# Side-chain swaps in a minibinder against CheW

The target was CheW from an unclassified Bacillota bacterium, a chemotaxis protein of the family that couples chemoreceptors to the kinase CheA. The site lay mostly on β-strands, with adjoining loops and a short helical stretch, and mixed valines and isoleucines with charged side chains.

Target sequence: MKKKITDPALAEELNGADSGPENDDKQFVVFQLGGETYGIEISRVREIIVMQELTTLPRTAEYVKGIINLRGTVIPVYDLAGKFGLDSSAATKSTRIMVVEVKGYTVGMIVDMVSEVVRIPPEVIEPPSSLMTNGLNEQFIEGIANYSDRLIIILNLGNTLAADISFAC

The binder was a 73-residue miniprotein that faced this site mainly through its helix, its fourth strand and nearby loops.

Starting binder sequence: PPREREATIDYEGRTYRVRVTADEDDDTYRLEIVDEDGNEYVLTVAGNGDEEETFDQLLEDLPVYIAKLELQQ

Co-folded model of the target and the binder:
């Protein structure tokens, strides 16, 4: 008579109706710095402004390029290539200041160019210790993604700017 | 009349209409974005004193702002 039949597709029906796969992948703003490709989570980026003249500060490290007044808020601007010991490029029409949030503070970072926004699955982001040969850069790197035939260095902004933000306080 | 530019941008299979308006007094740019559902969003971005250059570069960077709106939804 009637008998229970095994149903091989149960789980697919229940969990497959959620939002698309992009909703689970984090989005990164991808930028160029010193000939290398970097990324930071888009949630940390407040705006991207064109390069402009900065108000310089005396007695600061070379990579502290100055300050800008952003709609009534004074924020520091850092030359990230200089902080990493890379050759600093002269500003071009592609140069941008990325305004980011770090540890509750708003700061600017000069980058050579902003390339795109991409979704990167977490499973393709590898720890830097598995791929890096330079221990000093490891603390500034959250991970490395090999995605769509590109190598993207994911920055740890908190570690990268920790000393500078403490100084600004 | 205020200076402005309009653009339509496709991002991840959706279409957004964007109007960018320069503020005469304070070198800021207002981005008005409308998605396919008719939701409206307003953002403000600083310029660098060169209006045409700022318009060009801001339009180039629109995918970042669209992606930020998608994150908030």
């Amino acid at each position: 008579m009637k008998k229970k039949i095994t149903d091989p597709a149960l789980a697919e029906e229940l969990n497959g109706a959620d939002s698309g796969p992009e909703n689970d992948d984090k989005q990164f703003v991808v930028f160029q710095l010193g000939g290398e490709t970097y990324g930071i989570e888009i949630s940390r980026v407040r705006e991207i402004i064109v390069m402009q003249e900065l108000t310089t500060l005396p007695r600061t490290a070379e990579y502290v390029k100055g300050i800008i007044n952003l709609r009534g808020t004074v924020i520091p601007v850092y030359d990230l290539a200089g902080k990493f010991g890379l050759d600093s490029s002269a500003a071009t029409k592609s140069t941008r200041i990325m305004v980011v949030e770090v540890k509750g503070y708003t700061v600017g970072m000069i980058v050579d160019m902003v390339s795109e926004v991409v979704r990167i699955p977490p499973e393709v982001i590898e720890p830097p210790s598995s791929l890096m040969t330079n221990g000093l850069n490891e603390q500034f790197i959250e991970g490395i993604a090999n995605y769509s035939d590109r190598l993207i260095i994911i920055l740890n902004l908190g570690n990268t700017l920790a000393a500078d933000i403490s100084f600004a306080c | 009349p205020p200076r402005e530019r309009e653009a339509t941008i496709d991002y991840e299979g959706r279409t957004y209409r964007v109007r960018v308006t320069a503020d005469e007094d304070d070198d800021t740019y207002r981005l008005e974005i409308v998605d396919e559902d008719g939701n409206e969003y307003v953002l403000t971005v600083a310029g660098n004193g060169d209006e045409e250059e700022t318009f060009d570069q801001l339009l180039e960077d629109l995918p970042v702002y669209i992606a930020k709106l998608e994150l908030q939804q």

Every structure and every effect on binding was predicted computationally, not measured. Each step made one or two swaps in the reference, meaning the best binder up to that point, and was compared with it.

## 1. A46→S and Q57→N

Binder A46, on the fourth strand, made a backbone hydrogen bond to target E47. Q57, on the binder's helix, lay against target V50 and R96 and hydrogen-bonded to R96 and the K93 backbone. With serine and asparagine in their places, the design ranked about level with the start, and neither swap was kept.

S46 added a hydrogen bond to target R71, while N57 lost the one to target K93. Binder V45 also met target E47, and binder E70 formed a salt bridge with target R119. Gains and losses may have cancelled.

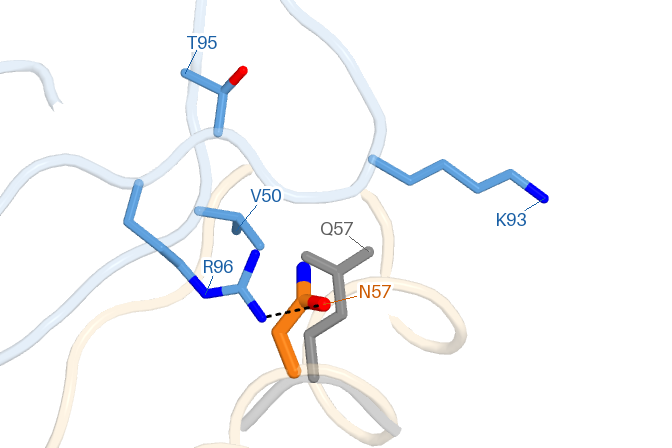
Q57→N, with the old side chain in gray, the new one in orange, and target V50, K93, T95 and R96 in blue. These views use one predicted model apiece and draw its polar contacts as dashes; a bond that most other predictions lack is treated as absent in the text.

## 2. V45→K and K68→Y

Lysine replaced binder V45, a fourth-strand residue that only grazed the target. Tyrosine replaced helix residue K68, which rested on target I42 and V45 and hydrogen-bonded to the latter's backbone. Computed binding went down sharply.

No reliable pose emerged. A rigid ring may have been unable to mimic lysine's flexible reach to the backbone, but either swap could have been responsible.

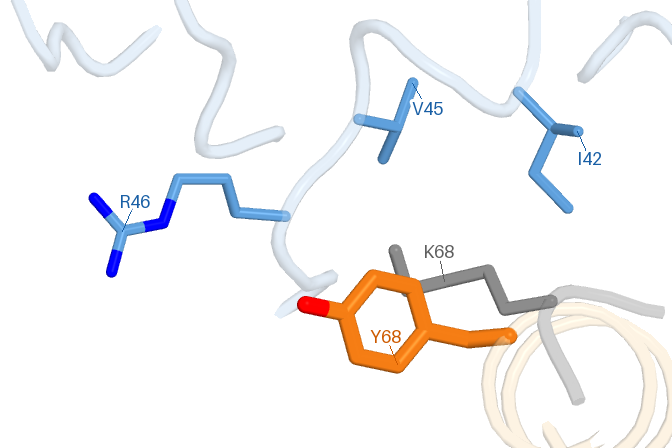
K68→Y beside target I42, V45 and R46.

## 3. Q57→S and D61→N

Both of these binder helix residues engaged target R96: Q57 through packing and a hydrogen bond, D61 through a salt bridge. The serine and asparagine variant scored far above the start and became the reference.

S57 still hydrogen-bonded to R96 but gave up the glutamine's other contacts, and N61 traded the salt bridge for packing against target I48. Binder V45 gained contact with target E47, while binder A67 left target V117. A smaller residue at 57 and an uncharged one beside the hydrophobic I48 may have let the helix sit more comfortably, though their separate contributions were unresolved.

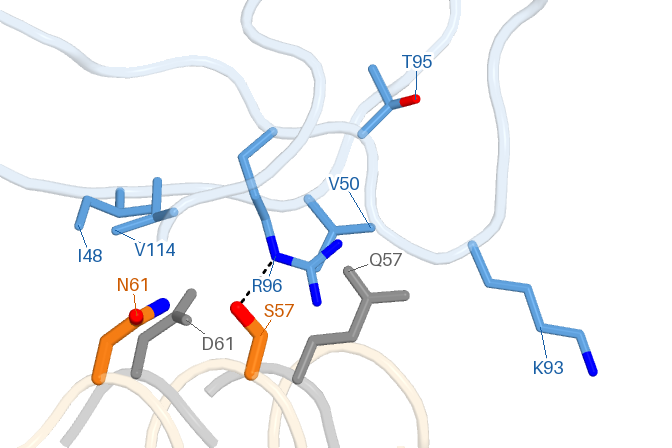
Q57→S and D61→N among target I48, V50, K93, T95, R96 and V114.

## 4. Y11→F

This swap removed the hydroxyl from Y11, on the binder's first strand, which had hydrogen-bonded to target Q27. Computed binding hardly moved, and tyrosine stayed.

F11 settled against target V117, and binder E12 took over the bond to Q27, which probably made up for the missing hydroxyl.

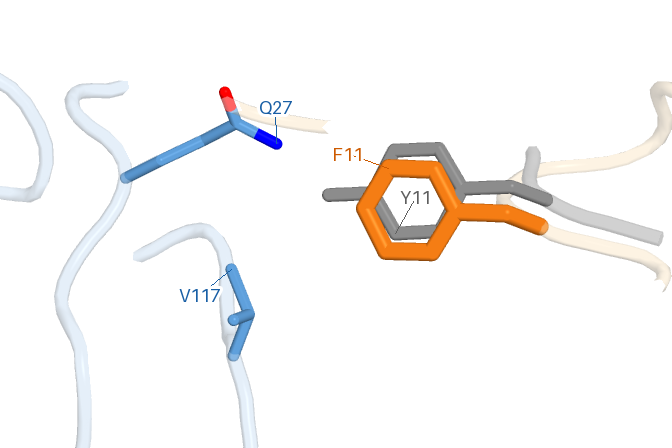
Y11→F with target Q27 and V117.

## 5. Y65→R

Binder Y65 reached from the helix to lie on target E47 and hydrogen-bond to the backbone of target I48. With arginine there, the design ranked far lower than the reference.

The binder could not be placed with confidence. Although arginine could in principle pair with E47, the result suggested that the tyrosine's flat ring and well-positioned hydroxyl mattered more than a complementary charge.

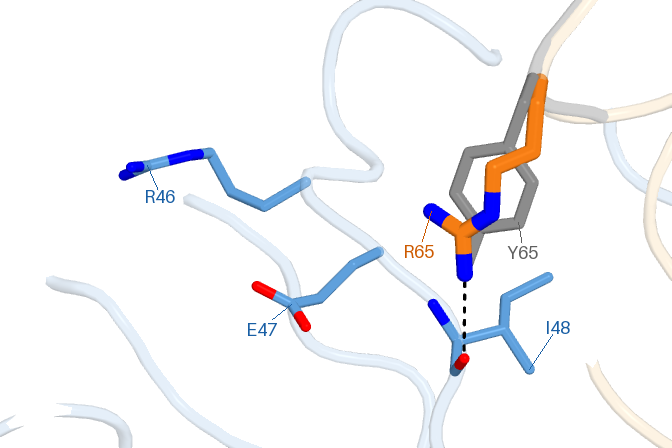
Y65→R next to target R46, E47 and I48.

## 6. K68→R

In the reference, binder K68 touched target I42, V45 and R46 and donated a hydrogen bond to that valine's backbone. Arginine scored about the same and was not adopted.

R68 preserved the bond and lay against target I42 and S43, while binder A46 picked up target I49. The arginine also came close to the like-charged target R46, which may have offset any benefit.

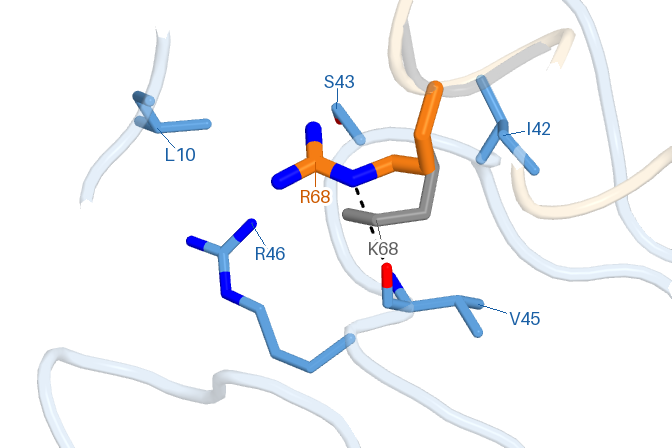
K68→R near target I42, S43, V45 and R46, with the old binder laid onto the new pose.

## 7. S57→W and K68→E

Tryptophan replaced binder S57, the hydrogen-bond partner of target R96, and glutamate replaced binder K68, the donor to the target V45 backbone. The pair scored far below the reference.

The complex was too uncertain for contacts to be read, but both swaps had plausible costs. Tryptophan needs far more room than serine, and a charged glutamate cannot donate a hydrogen bond to a backbone carbonyl.

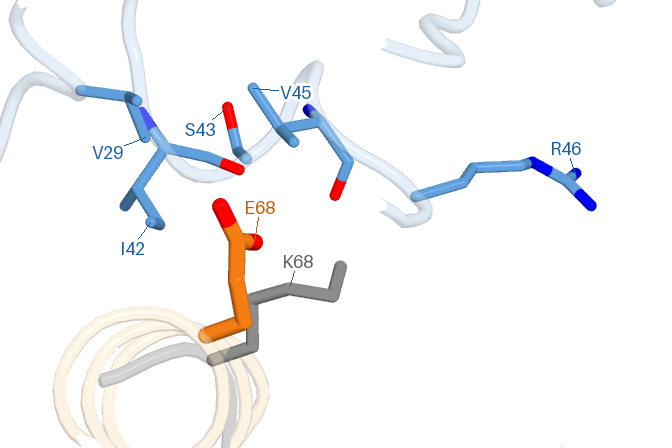
K68→E near target V29, I42, S43, V45 and R46, with the variant laid onto the earlier design's pose.

## 8. S57→E

Here binder S57 alone was changed, putting an acid where the hydroxyl had bonded to target R96. Computed binding went down by a wide margin.

No dependable pose was found, so a salt bridge with R96 could not be established. The longer, charged side chain may have been hard to accommodate near the binder's own E53 and E60.

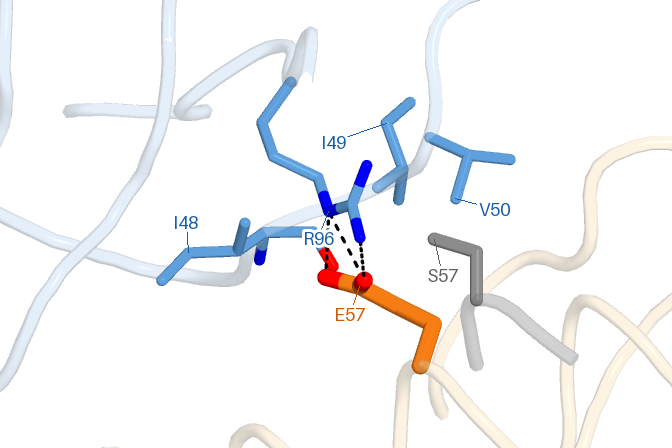
S57→E facing target I48, I49, V50 and R96.

## 9. S57→F

Phenylalanine took the place of the same binder serine, which bonded to target R96 near the hydrophobic target residues I48 and V50. This variant ranked far lower than the reference.

Its placement on CheW was again uncertain. The ring could not supply the serine's hydrogen bond and was probably too bulky, despite its nonpolar neighbours.

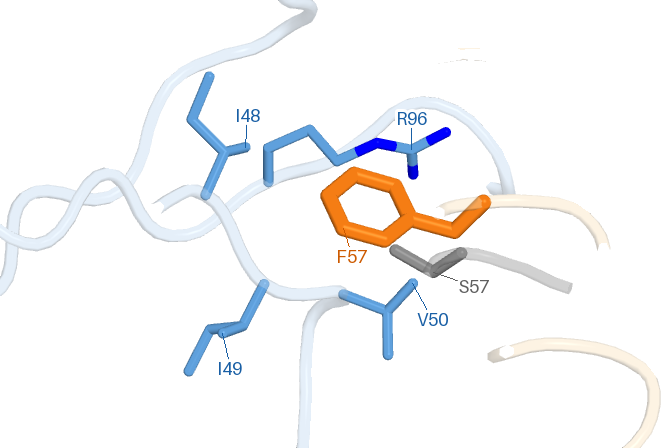
S57→F with target I48, I49, V50 and R96.

## 10. N48→M and V64→W

Binder loop residue N48 touched target V50 and Q52 and hydrogen-bonded to the M51 backbone. On the binder's helix, V64 nestled among target V29, I48 and V117. Swapping them for methionine and tryptophan sent computed binding steeply down.

The prediction gave no trustworthy arrangement. Tryptophan may have overfilled a hydrophobic patch suited to valine, and methionine lacks asparagine's hydrogen-bonding amide, but neither swap was tested alone.

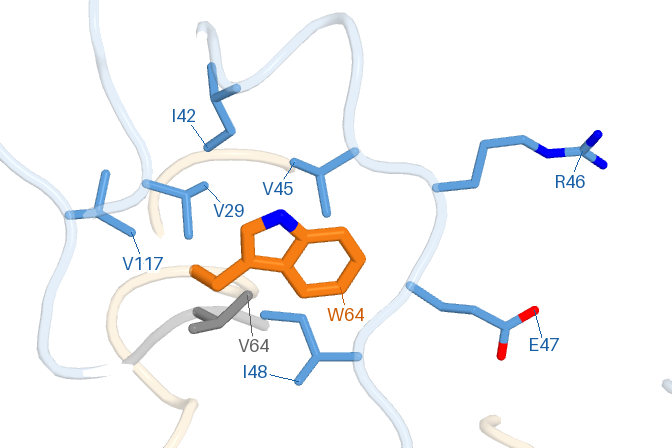
V64→W amid target residues including V29, I42, I48 and V117.

## 11. E12→S and P63→L

Serine replaced binder E12, a loop residue salt-bridged to target R119, and leucine replaced binder P63, which only brushed target V117 from the helix. The design scored far below the reference.

The pose shifted, leaving S12 with only faint contacts. Binder L63 met target L14 and V117, and binder I9, Y11 and T44 reached target L14, A17 and R71, respectively. Binder T28, V45 and N48 lost their respective contacts with target R71, E47 and Q52. The new packing apparently did not repay these losses and the missing salt bridge.

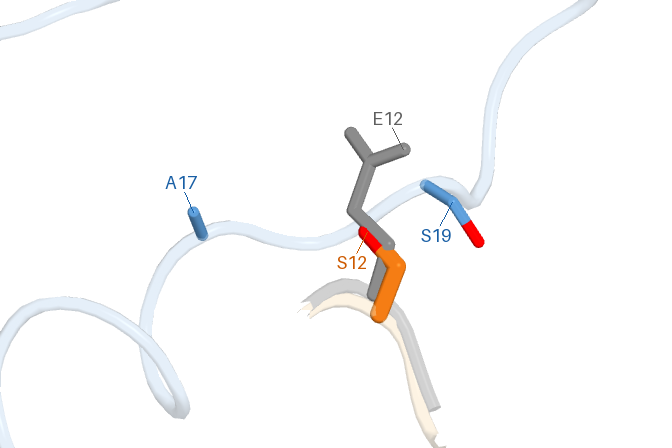
E12→S near target A17 and S19, with the old binder laid onto the new pose.

## 12. V45→E

Binder V45, on the fourth strand, rested against target E47 and was swapped for glutamate. Computed binding went down markedly.

E45 sat close to the like charge of E47. Binder A46 lost its backbone hydrogen bond to that residue, and binder T28 lost contact with target R71. Repulsion between the two acids probably pushed the strands apart.

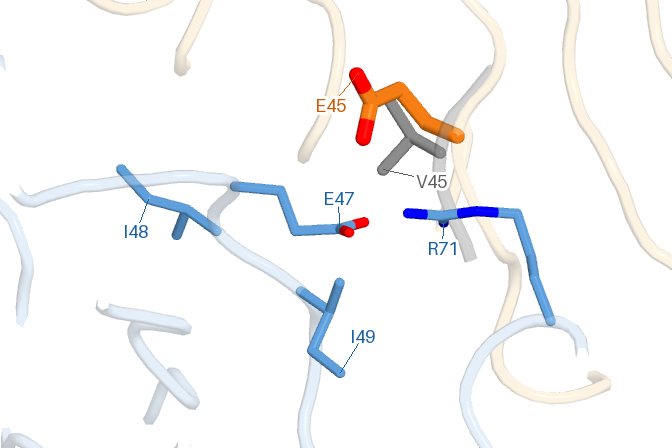
V45→E beside target E47, I48, I49 and R71.

## 13. A46→S

Binder A46, whose backbone bonded to target E47, was again changed to serine, this time alone. The design ranked higher than the reference and replaced it, carrying S46 forward with S57 and N61.

The pose shifted, and S46 kept the backbone bond while adding a hydrogen bond to target R71. The hydroxyl likely helped by supplying a polar partner with little extra bulk. The same bond had brought no net gain in step 1, perhaps because binder positions 57 and 61 differed there.

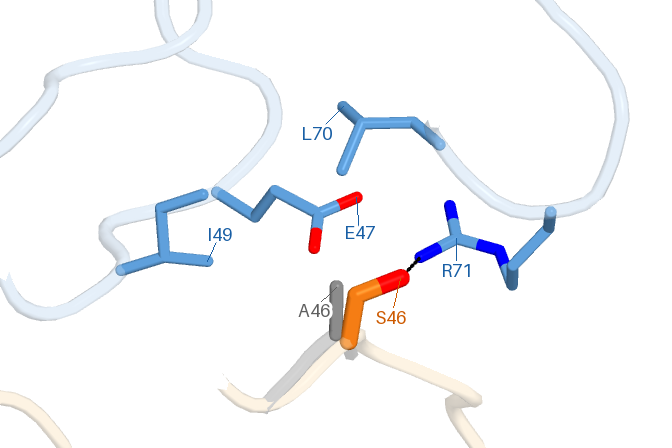
A46→S with target E47, I49, L70 and R71.

## 14. T54→I and K68→R

Isoleucine replaced binder T54, a helix residue without a consistent target contact. Arginine replaced binder K68, which still lay along target I42, V45 and R46. The result scored on a par with the reference, which was retained.

In a shifted pose, I54 touched target V50, but binder N48 lost both that contact and its bond to the target M51 backbone. R68 bonded to the backbones of target S43 and V45, again near the positive R46. The changes seemed to amount to an even trade.

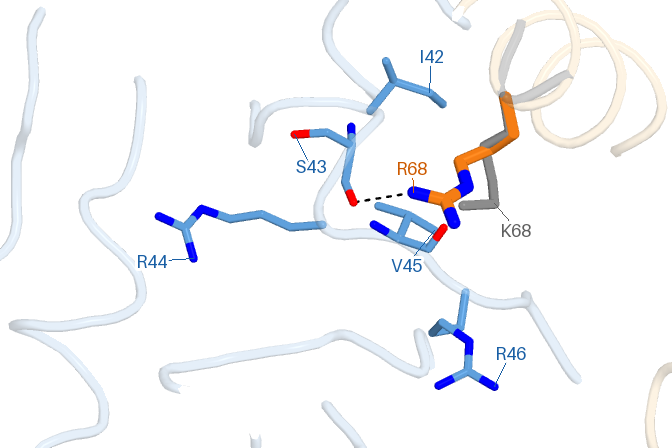
K68→R alongside target I42, S43, R44, V45 and R46.

## 15. A67→F

Binder A67, a helix residue whose methyl group now touched target I42, became phenylalanine. The variant ranked far lower than the reference.

No pose could be assigned with confidence. The space between helix and target was probably too tight for an aromatic ring.

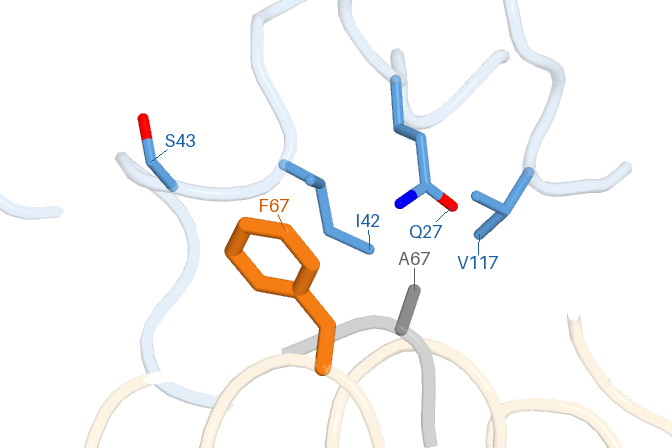
A67→F near target Q27, I42, S43 and V117.

## 16. A67→L

Leucine was then placed at the same binder position, where alanine met target I42. Relative to the reference, computed binding went down a long way.

L67 reached target Q27, I42 and V117, but the pose moved. Binder Y11 lost its hydrogen bond to Q27, binder E12 no longer lay against target R119, and binder L71 slid from target S43 to Q27. The larger side chain appeared to gain its contacts by displacing its neighbours.

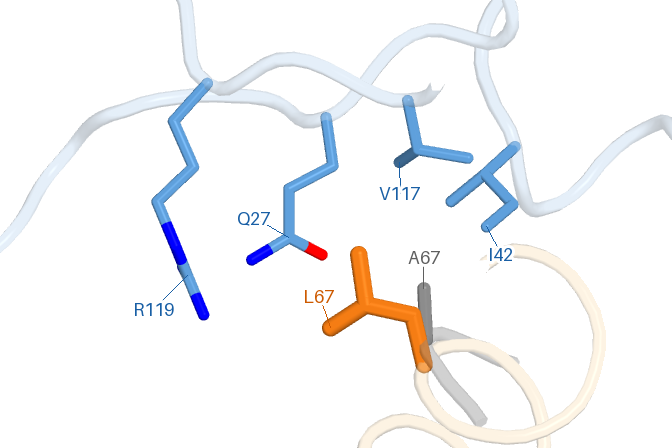
A67→L among target Q27, I42, V117 and R119.

## 17. T44→Q and Y65→L

Glutamine replaced binder T44, a fourth-strand residue that skimmed target R71. Leucine replaced binder Y65, which covered target E47 and bonded to the target I48 backbone. This design scored far below the reference.

Its binding mode was unresolved. As in step 5, losing the tyrosine's ring and hydroxyl was a likely cause, although T44→Q could have contributed.

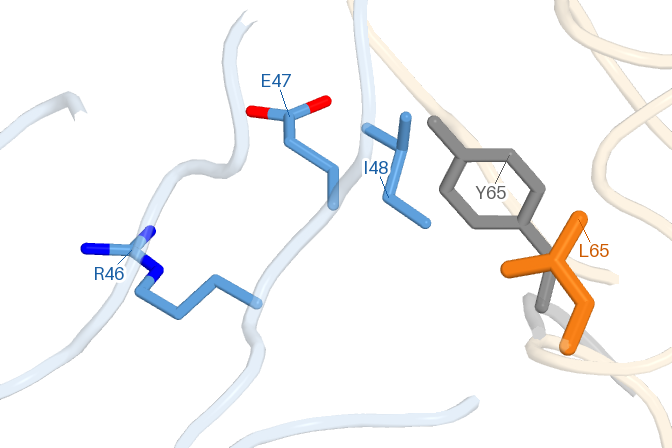
Y65→L beside target R46, E47 and I48.

## The final design and what the predictions favored

The best design came from step 13. It carried A46→S, Q57→S and D61→N, ranked far higher than the start, and had a confidently predicted interface.

Final binder sequence: PPREREATIDYEGRTYRVRVTADEDDDTYRLEIVDEDGNEYVLTVSGNGDEEETFDSLLENLPVYIAKLELQQ

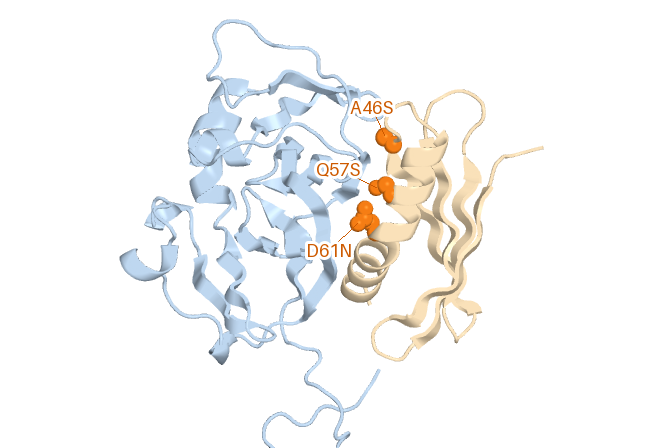
The whole final complex, with the target in pale blue, the binder in pale orange and the side chains that differ from the start as orange spheres.

The predictions favored a helix presenting compact side chains to CheW's hydrophobic surface. Binder V64 lay among target V29, I42, I48 and V117, with binder A67 and L71 also against I42. A small polar S57 bonded to target R96 and a neutral N61 on target I48 were favored as a pair, while binder E60 kept a salt bridge to R96. Binder Y65 and K68 supplied hydrogen bonds to the target backbone, with tyrosine preferred at 65 and either lysine or arginine accepted at 68.

Along the binder's fourth strand, the predictions favored an uncharged V45 against target E47 and a serine at 46 that bonded to both target E47 and R71. Around the rim, binder N48 bonded to the target M51 backbone, binder E12 paired with target R119, and binder position 11 accepted tyrosine or phenylalanine.

The clearest changes to avoid in the binder were added bulk at 67, phenylalanine or glutamate at 57, an acid at 45, and loss of the tyrosine at 65. Tryptophan at 64, loss of the positive charge at 68 and loss of the acid at 12 were also suspect, though each was seen only alongside another swap.